# Editing a nanobody against a DUF1488 domain

The site on this DUF1488 domain-containing protein from Gammaproteobacteria poses a mixed chemical problem. Aromatic and aliphatic side chains lie across its strands and loops, interspersed with polar groups, exposed backbone and basic residues. A binder has to cover the greasy parts while finding partners for the polar groups it buries. All structures and binding outcomes here come from computational prediction, not measurement.

Target sequence: MNNEYRGMSVSAIKELVKNTDKNIVAIAKPYCGSFLQGQGYILNIVDGDQVFIVASYRSNMKLYKRADALLNDAHDMGLTSVRFDFEPNEN

Starting nanobody: QVQLVESGGGLVQAGGSLRLSCAASGSDFFLLGMGWYRQAPGKQRELVAVIDVNGDTKYADSVEGRSTISSDNAKNTVYLQLSSLKPEDTAVYYCNADVYNVRERGKIDTYWGQGTQVTVSS

Here is the predicted structure of the unmutated complex.
């Protein structure tokens, strides 16, 4: 099975970060949308083989229009770093 | 694979109203935004209205004040209510969507519907 992407609220991710012994990796992926000018970001939370998309109560995916808003959410979740992936890496 | 199905087009008299619908179906995707474009014969395709996943909207000047775009995120469906229709609103209306495709490592793709004809008679 491929990695599964699931929506997860900021509060649920905060509990995950608080209660796990594993390193949680936060990855911000840029989005340059065709509908609205400007860039946005999609925040992925990687816990081993699982990938969670930060969600809001309005939708199952939160689109960040500003990087500082993304960083504030990451800080509130208890994360200590965020990686911005502009290009894929191969190991 | 995402499929967009439009409905609600047809023939209407000037001054009338129409509600267009577009439903996105498929698996392994998250919607980033949906919108409506239109193309009249001999003209370029133009934006009508768009709404993103945050609920932020943008309207073309030609329909602002007489159109409303809305979404039902639970149904992956976008609606365009057009009122005070004019003959110059006659066009094929196309739904489109930007998606976050989880099967392709989060690739962002744009999908288009087949279009629905709106004809406004005087």
């Amino acid at each position: 099975m491929n990695n599964e992407y699931r929506g997860m609220s900021v509060s649920a991710i905060k509990e995950l970060v608080k209660n796990t012994d594993k390193n949680i990796v936060a990855i911000a992926k840029p989005y340059c949308g065709s509908f609205l000018q400007g860039q946005g970001y999609i925040l992925n939370i990687v816990d081993g083989d699982q990938v969670f998309i930060v969600a809001s109560y309005r939708s199952n995916m939160k689109l960040y229009k500003r990087a500082d808003a993304l960083l504030n959410d990451a800080h509130d979740m208890g994360l200590t770093s965020v990686r911005f992936d502009f290009e894929p890496n191969e190991n | 694979q995402v499929q967009l199905v439009e409905s609600g087009g047809g023939l209407v008299q000037a001054g009338g109203s129409l509600r267009l619908s577009c439903a996105a179906s498929g698996s392994d995707f998250f919607l980033l935004g949906m919108g409506w474009y239109r193309q009249a014969p001999g003209k370029q395709r133009e934006l009508v209205a768009v709404i993103d996943v945050n609920g932020d909207t943008k309207y073309a000047d030609s329909v602002e004040g007489r159109s409303t775009i809305s979404s039902d995120n639970a149904k992956n469906t976008v609606y365009l209510q057009l009122s005070s229709l004019k003959p110059e609103d006659t066009a094929v209306y196309y739904c489109n969507a930007d998606v976050y495709n989880v099967r392709e490592r989060g690739k962002i793709d744009t999908y288009w519907g087949q279009g629905t004809q709106v004809t406004v008679s005087s």

Numbering is sequential along each chain and follows no antibody scheme. At the outset, the binder's CDR1 rests F30 and L32 against a surface that includes the target's I42, I53 and M61. CDR2 offers D52 and D56 to the target's K65, while CDR3 reaches the target's Y5, Y31, S34 and F35. Every edit is to the binder, and each variant is built on the running best and compared with it.

Variant 1. With G55->E and Y100->L, predicted binding comes out about equal to the starting design, which remains the running best. In CDR2, E55 forms a salt bridge with the target's R58, which glycine only grazed. In CDR3, leucine keeps the tyrosine's packing on the target's I42 and M61 and trades Y5 for I53, but has no hydroxyl to hydrogen bond with N44. The binder's N54 also loses its backbone hydrogen bond to R58. Gains and losses may cancel.

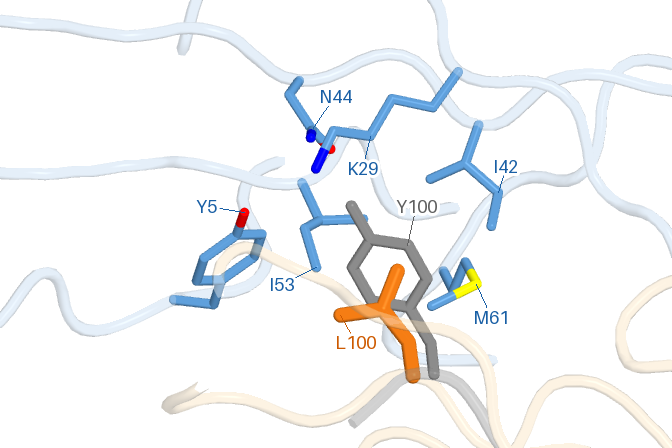
Y100->L near the target's Y5, I42, N44, I53 and M61, with the old side chain gray, the new one orange and target residues blue. In every panel, a dashed line is a polar contact in that particular model; the text follows the consensus of the predictions, so the two can differ.

Variant 2. Should the binder carry G55->Q and K58->L, both in CDR2, its affinity is expected to hold steady. Q55 finds no lasting partner, and L58, replacing a lysine that had none, only brushes the target's F35. The binder's N54 and N73 lose their hydrogen bonds to the target's R58, apparently at little cost. Neither edit is kept.

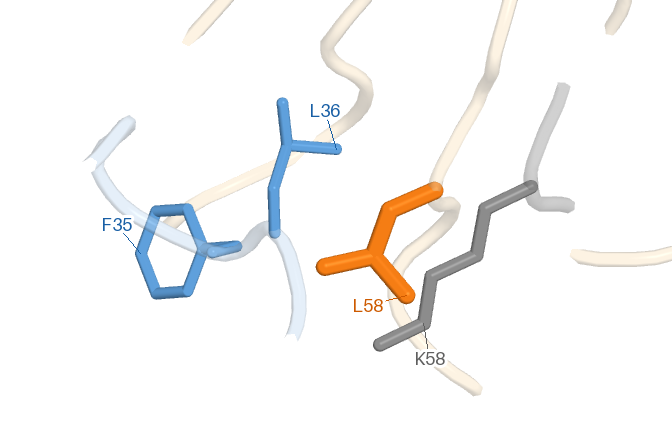
K58->L beside the target's F35 and L36.

Variant 3. Of the two, the running best and the variant with V50->G and D109->M, the better predicted binder is the variant. In CDR2, V50 packed against the target's F35, which glycine hardly reaches. Position 109, in CDR3, has no steady contact as either residue. Elsewhere, the binder's F30 gains the target's G7, A55 and S59, while L32 and V53 lose some packing. Removing the valine may let the binder settle differently, though the credit cannot be divided between the edits. Both are carried forward.

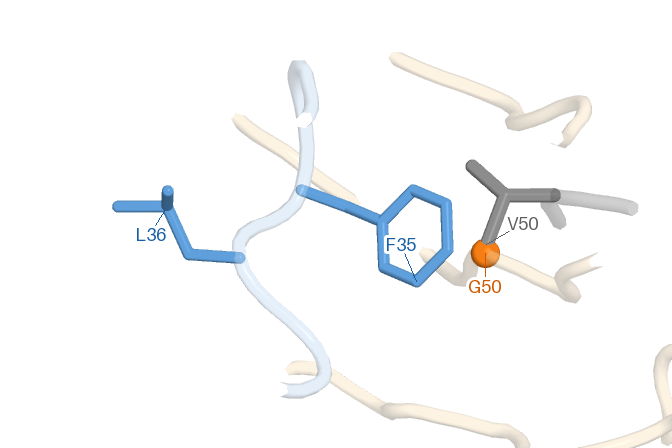
V50->G with the target's F35 and L36.

Variant 4. The pair G33->L and I108->S is predicted to be a probably neutral change. In CDR1, L33 packs against the target's Y31, G33, F35 and L36, where glycine only skimmed F35. In CDR3, serine still touches the target's Y31, as isoleucine did. The pose shifts, however, and the binder's F30 gives up its newly acquired contacts, perhaps offsetting the leucine's packing. The running best stands.

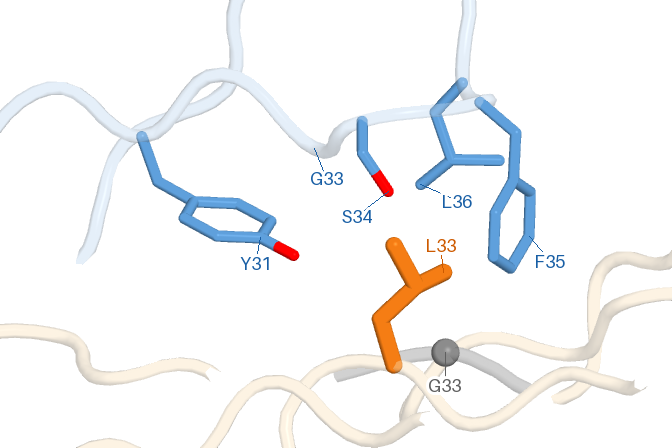
G33->L among the target's Y31, G33, S34, F35 and L36.

Variant 5. Were the binder to take on G50->Y, the predicted result would be weaker binding. The ring finds no seat on the target's F35 and merely brushes S34 and Q37. The binder's F30 gains the target's R6 but loses A55 and S59, and L31 loses its backbone hydrogen bond with S59. Bulk at position 50 seems to disturb the fit of CDR1, so glycine stays.

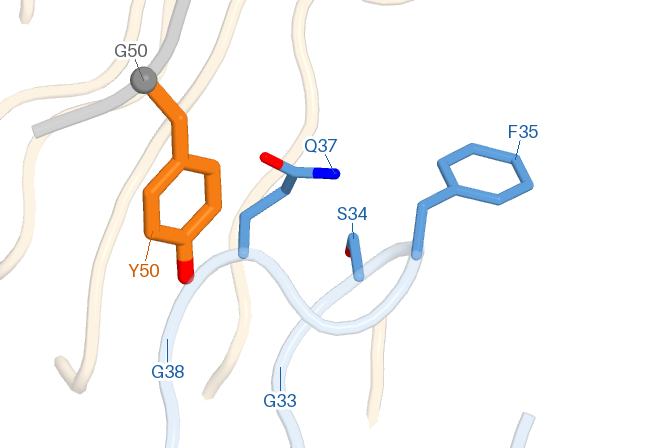
G50->Y near the target's S34, F35 and Q37.

Variant 6. For G50->F with N54->W, the computed effect on binding is strongly unfavorable. No reliable pose emerges, so there are no new contacts to read. In the running best, the binder's N54 hydrogen bonds to the backbone of the target's L63, an arrangement a bulky indole is unlikely to reproduce. A ring at position 50 is already suspect, but either edit could be responsible, and both are dropped.

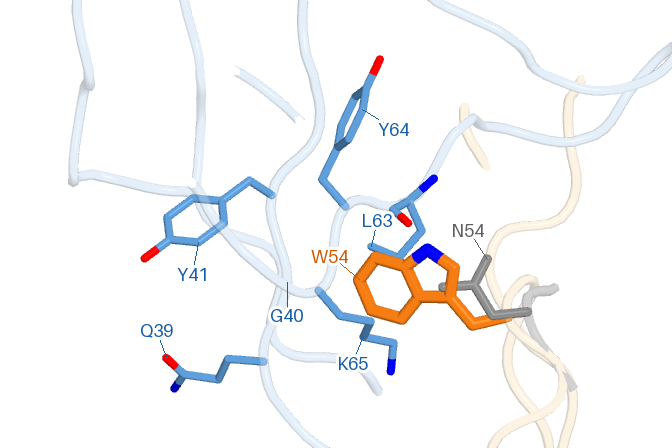
N54->W, with the variant laid onto the earlier design's pose, near the target's Y41, L63, Y64 and K65.

Variant 7. With L32->F and D52->T, modelled binding comes out weaker than for the running best. F32 retains the leucine's packing on the target's Y31 and M61 and adds I42. T52 keeps the target's L63 and adds F35 and L36, but forfeits the aspartate's salt bridge with K65. The extra packing may not repay the lost charge pair, or the ring may fit poorly. Neither edit is retained.

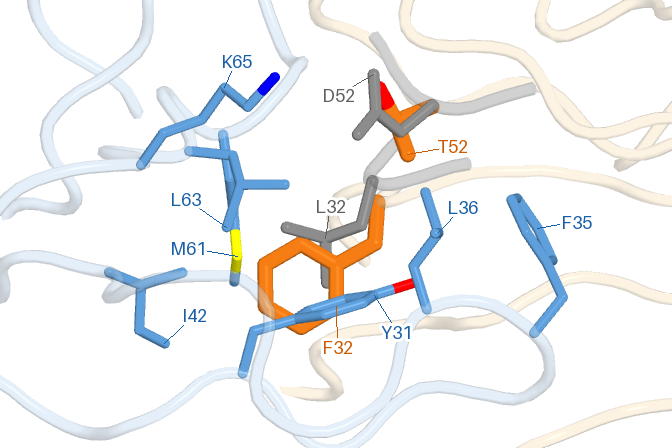
L32->F and D52->T with the target's Y31, F35, L36, I42, M61, L63 and K65.

Variant 8. Should the binder carry V102->I, its predicted affinity stays level. Both residues rest on the target's Y5 from CDR3. The additional carbon finds no new partner, which suggests that valine already supplies what this contact needs, and valine remains.

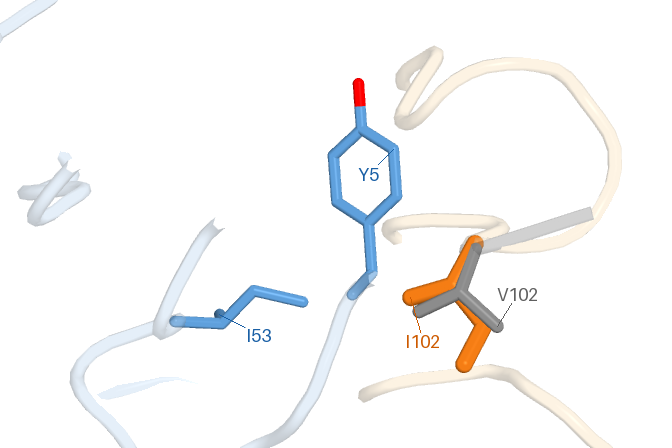
V102->I beside the target's Y5 and I53.

Variant 9. Between the running best and the variant with I51->V and R105->E, the prediction favors neither. Position 51, in CDR2, only grazes the target's F35 either way. Position 105, in CDR3, hydrogen bonds to the target's Y5 through its own backbone, which probably explains why reversing the charge is tolerated. The running best is unchanged.

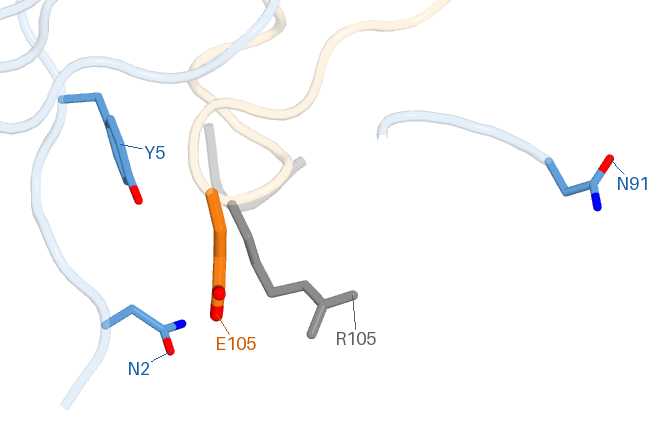
R105->E near the target's N2, Y5 and N91.

Variant 10. L32->Y probably makes a much worse binder, according to the prediction. Leucine packed against the target's Y31 and M61, whereas the tyrosine variant has no dependable pose. Phenylalanine could still be placed here in variant 7, albeit alongside another edit, so the hydroxyl may add length and polarity that this hydrophobic spot cannot accept. Leucine stays.

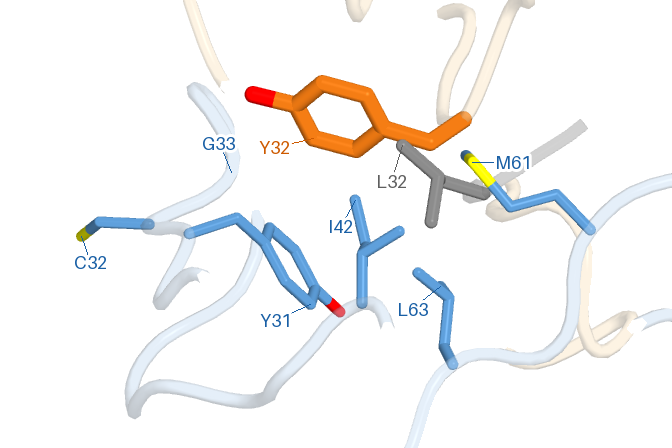
L32->Y with the target's Y31, I42, M61 and L63.

Variant 11. Were the binder to take on L32->V, little change in binding would be expected. Valine keeps the target's Y31 and M61 and adds L63. The pose shifts, moving the binder's F30 from the target's A55 and S59 toward Y5 and R6, and breaking the backbone bond between the binder's L31 and S59. A smaller aliphatic residue appears acceptable, but is not adopted.

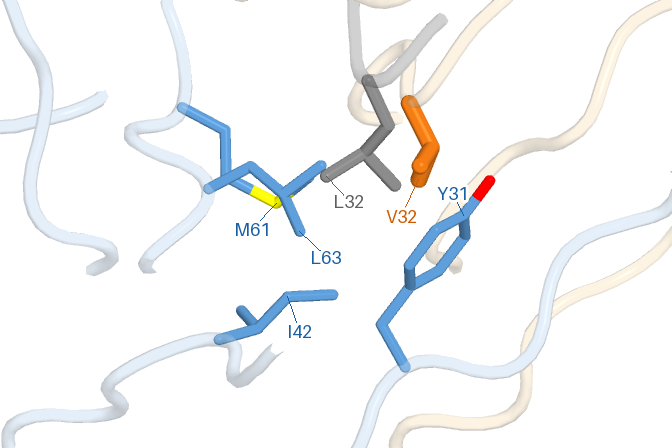
L32->V among the target's Y31, I42, M61 and L63.

Variant 12. For I51->N, the predicted effect on binding is unfavorable. Asparagine, like isoleucine, scarcely reaches the target's F35, yet the pose shifts and the binder's F30 loses the target's G7, A55 and S59 while gaining R6. Position 51 usually points into a nanobody's core. Since valine was tolerated, hydrophobic support for CDR2 may be what matters, and isoleucine is retained.

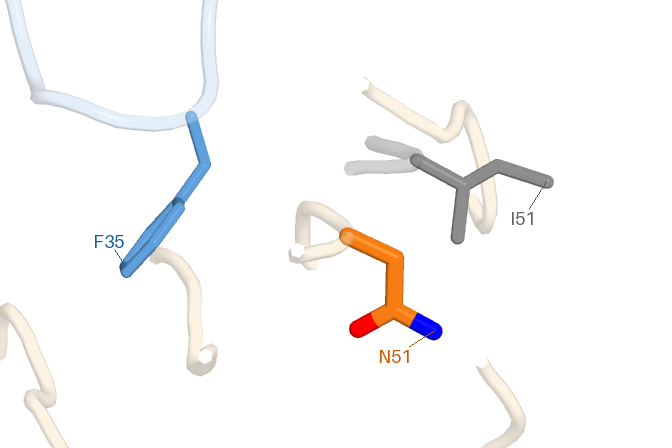
I51->N with the target's F35.

Variant 13. With N96->H, computed binding comes out about equal to the running best. At the base of CDR3, asparagine brushed the target's S34, while histidine packs on F35. The binder's framework Y37 also gains F35 but loses its hydrogen bond to the backbone of S34. This looks like an even exchange, and the edit is set aside.

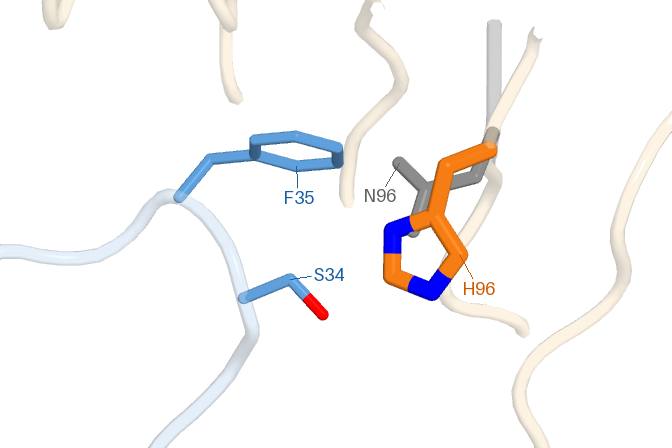
N96->H next to the target's S34 and F35.

Variant 14. Should the binder carry F30->S and D52->E, its affinity is predicted to fall. F30 lay against the target's G7, I53, A55, S59, N60 and M61, of which serine keeps only M61. The pose shifts, and the binder's L31 loses its backbone bonds with the target's S59 and M61. E52 preserves the salt bridge with the target's K65 and adds packing on L36. The missing ring is thus the likelier cause, although it is not tested alone. Both edits are dropped.

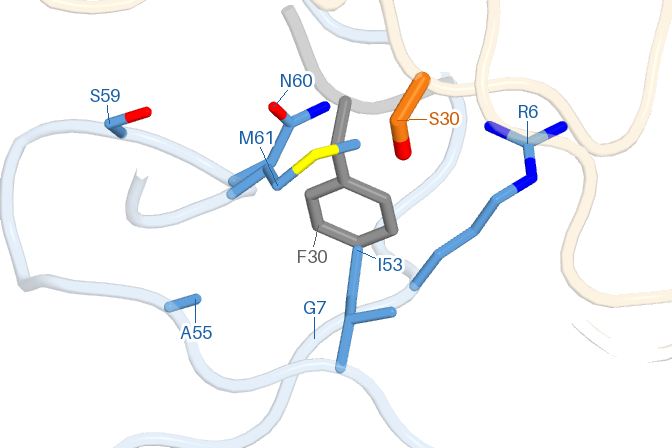
F30->S facing the target's G7, I53, A55, S59, N60 and M61.

Variant 15. Of the running best and the T57->N variant, the stronger predicted binder is the running best. Neither residue at this CDR2 position makes steady target contact, so local contacts do not explain the result. The pose shifts, and the binder's F30 and L31 lose their hold on the target's S59, but a similar rearrangement cost little in variant 11. Threonine stays.

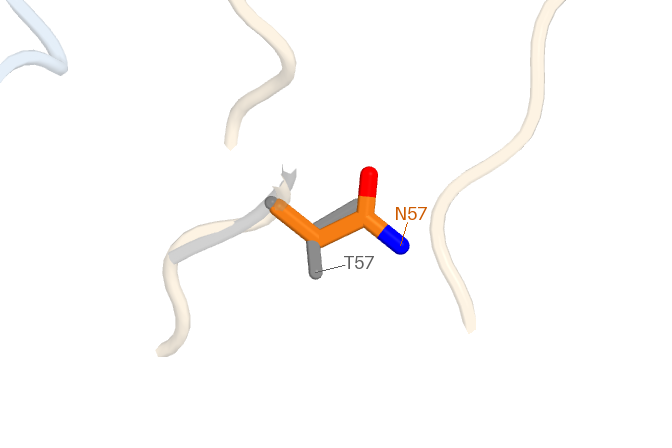
T57->N, with the old binder laid onto the new pose and no target residue close enough to draw.

Variant 16. I108->F is predicted to give what is probably a far better binder. Isoleucine packed only on the target's Y31, while phenylalanine also reaches P30, I42 and N89. Nearby in CDR3, Y100 gains a hydrogen bond to the target's K29, and G106 takes over the backbone bond to Y5 from R105. The broad ring seems to fill a largely hydrophobic space that neither isoleucine nor serine could span. This variant becomes the running best.

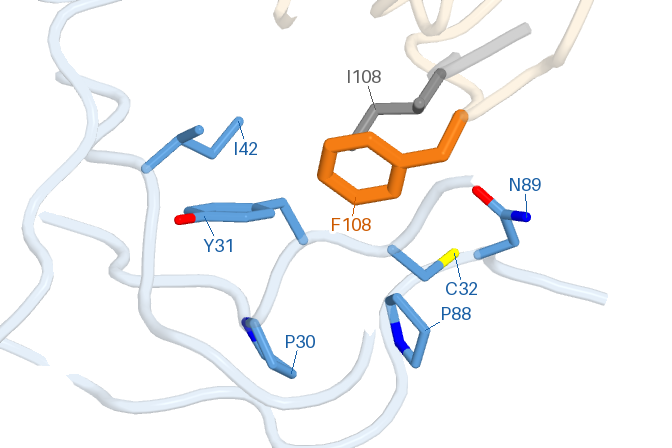
I108->F with the target's P30, Y31, C32, I42, P88 and N89.

Variant 17. Were the binder to take on V53->T and N101->D, the predicted result would be improved binding. In CDR2, V53 only skimmed the target's M61 and L63. Threonine is similar in shape, but packs on the target's N60 and hydrogen bonds to the backbone of M61. Position 101, in CDR3, has no steady contact before or after. The binder's N54, A74 and D98 gain packing on the target's L63, Y57 and L36, respectively. The new hydrogen bond is a plausible reason, though the edits are not separated. Both are kept.

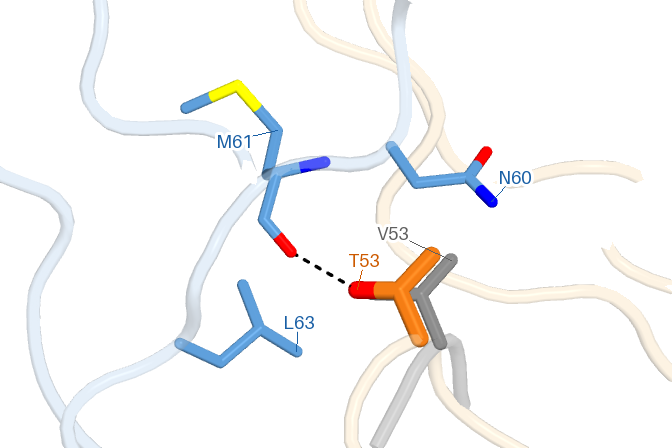
V53->T beside the target's N60, M61 and L63.

The best design overall is variant 17, carrying V50->G, V53->T, N101->D, I108->F and D109->M. It is predicted to bind far better than the starting nanobody, with a confidently modelled interface.

Final nanobody: QVQLVESGGGLVQAGGSLRLSCAASGSDFFLLGMGWYRQAPGKQRELVAGIDTNGDTKYADSVEGRSTISSDNAKNTVYLQLSSLKPEDTAVYYCNADVYDVRERGKFMTYWGQGTQVTVSS

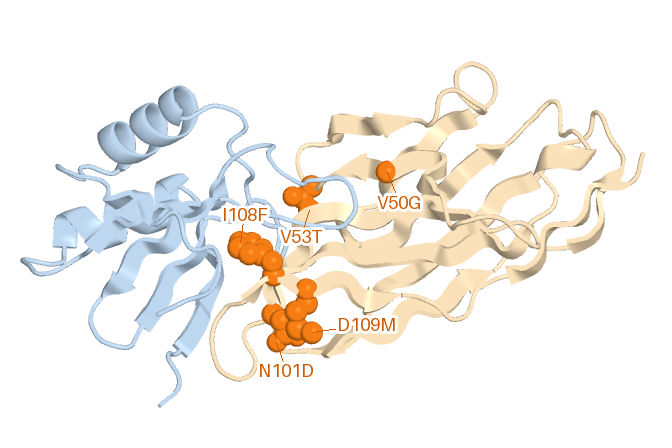
The final complex, with the target pale blue, the binder pale orange and side chains that differ from the start as orange spheres.

For this target, the predictions favor aromatic rings in well-defined places. The clearest case is the binder's F108, against the target's P30, Y31, C32, I42 and P88. The binder's F30 covers the target's R6, G7, I53, S59 and M61, and Y100 combines packing on I42, I53 and M61 with hydrogen bonding to N44 and E90. Modest aliphatic side chains suit binder position 32, against the target's Y31 and M61, and position 102, against Y5.

Around that packing, the models favor compact polar groups. The binder's T53 and N54 meet the target's backbone at M61 and L63, and the backbone of the binder's L31 pairs with the target's S59 and M61. The binder's Y37, N96 and D98 hydrogen bond to the target's S34, while acidic residues at binder positions 52 and 56 answer the target's K65.

On the binder, the predictions favor keeping position 50 small, 51 hydrophobic and 57 as threonine. They argue against tyrosine at 32 or 50 and, less certainly because the edits came in pairs, against serine at 30, loss of charge at 52 and tryptophan at 54. Added contacts that unsettle the rest of the interface tend to bring no predicted gain.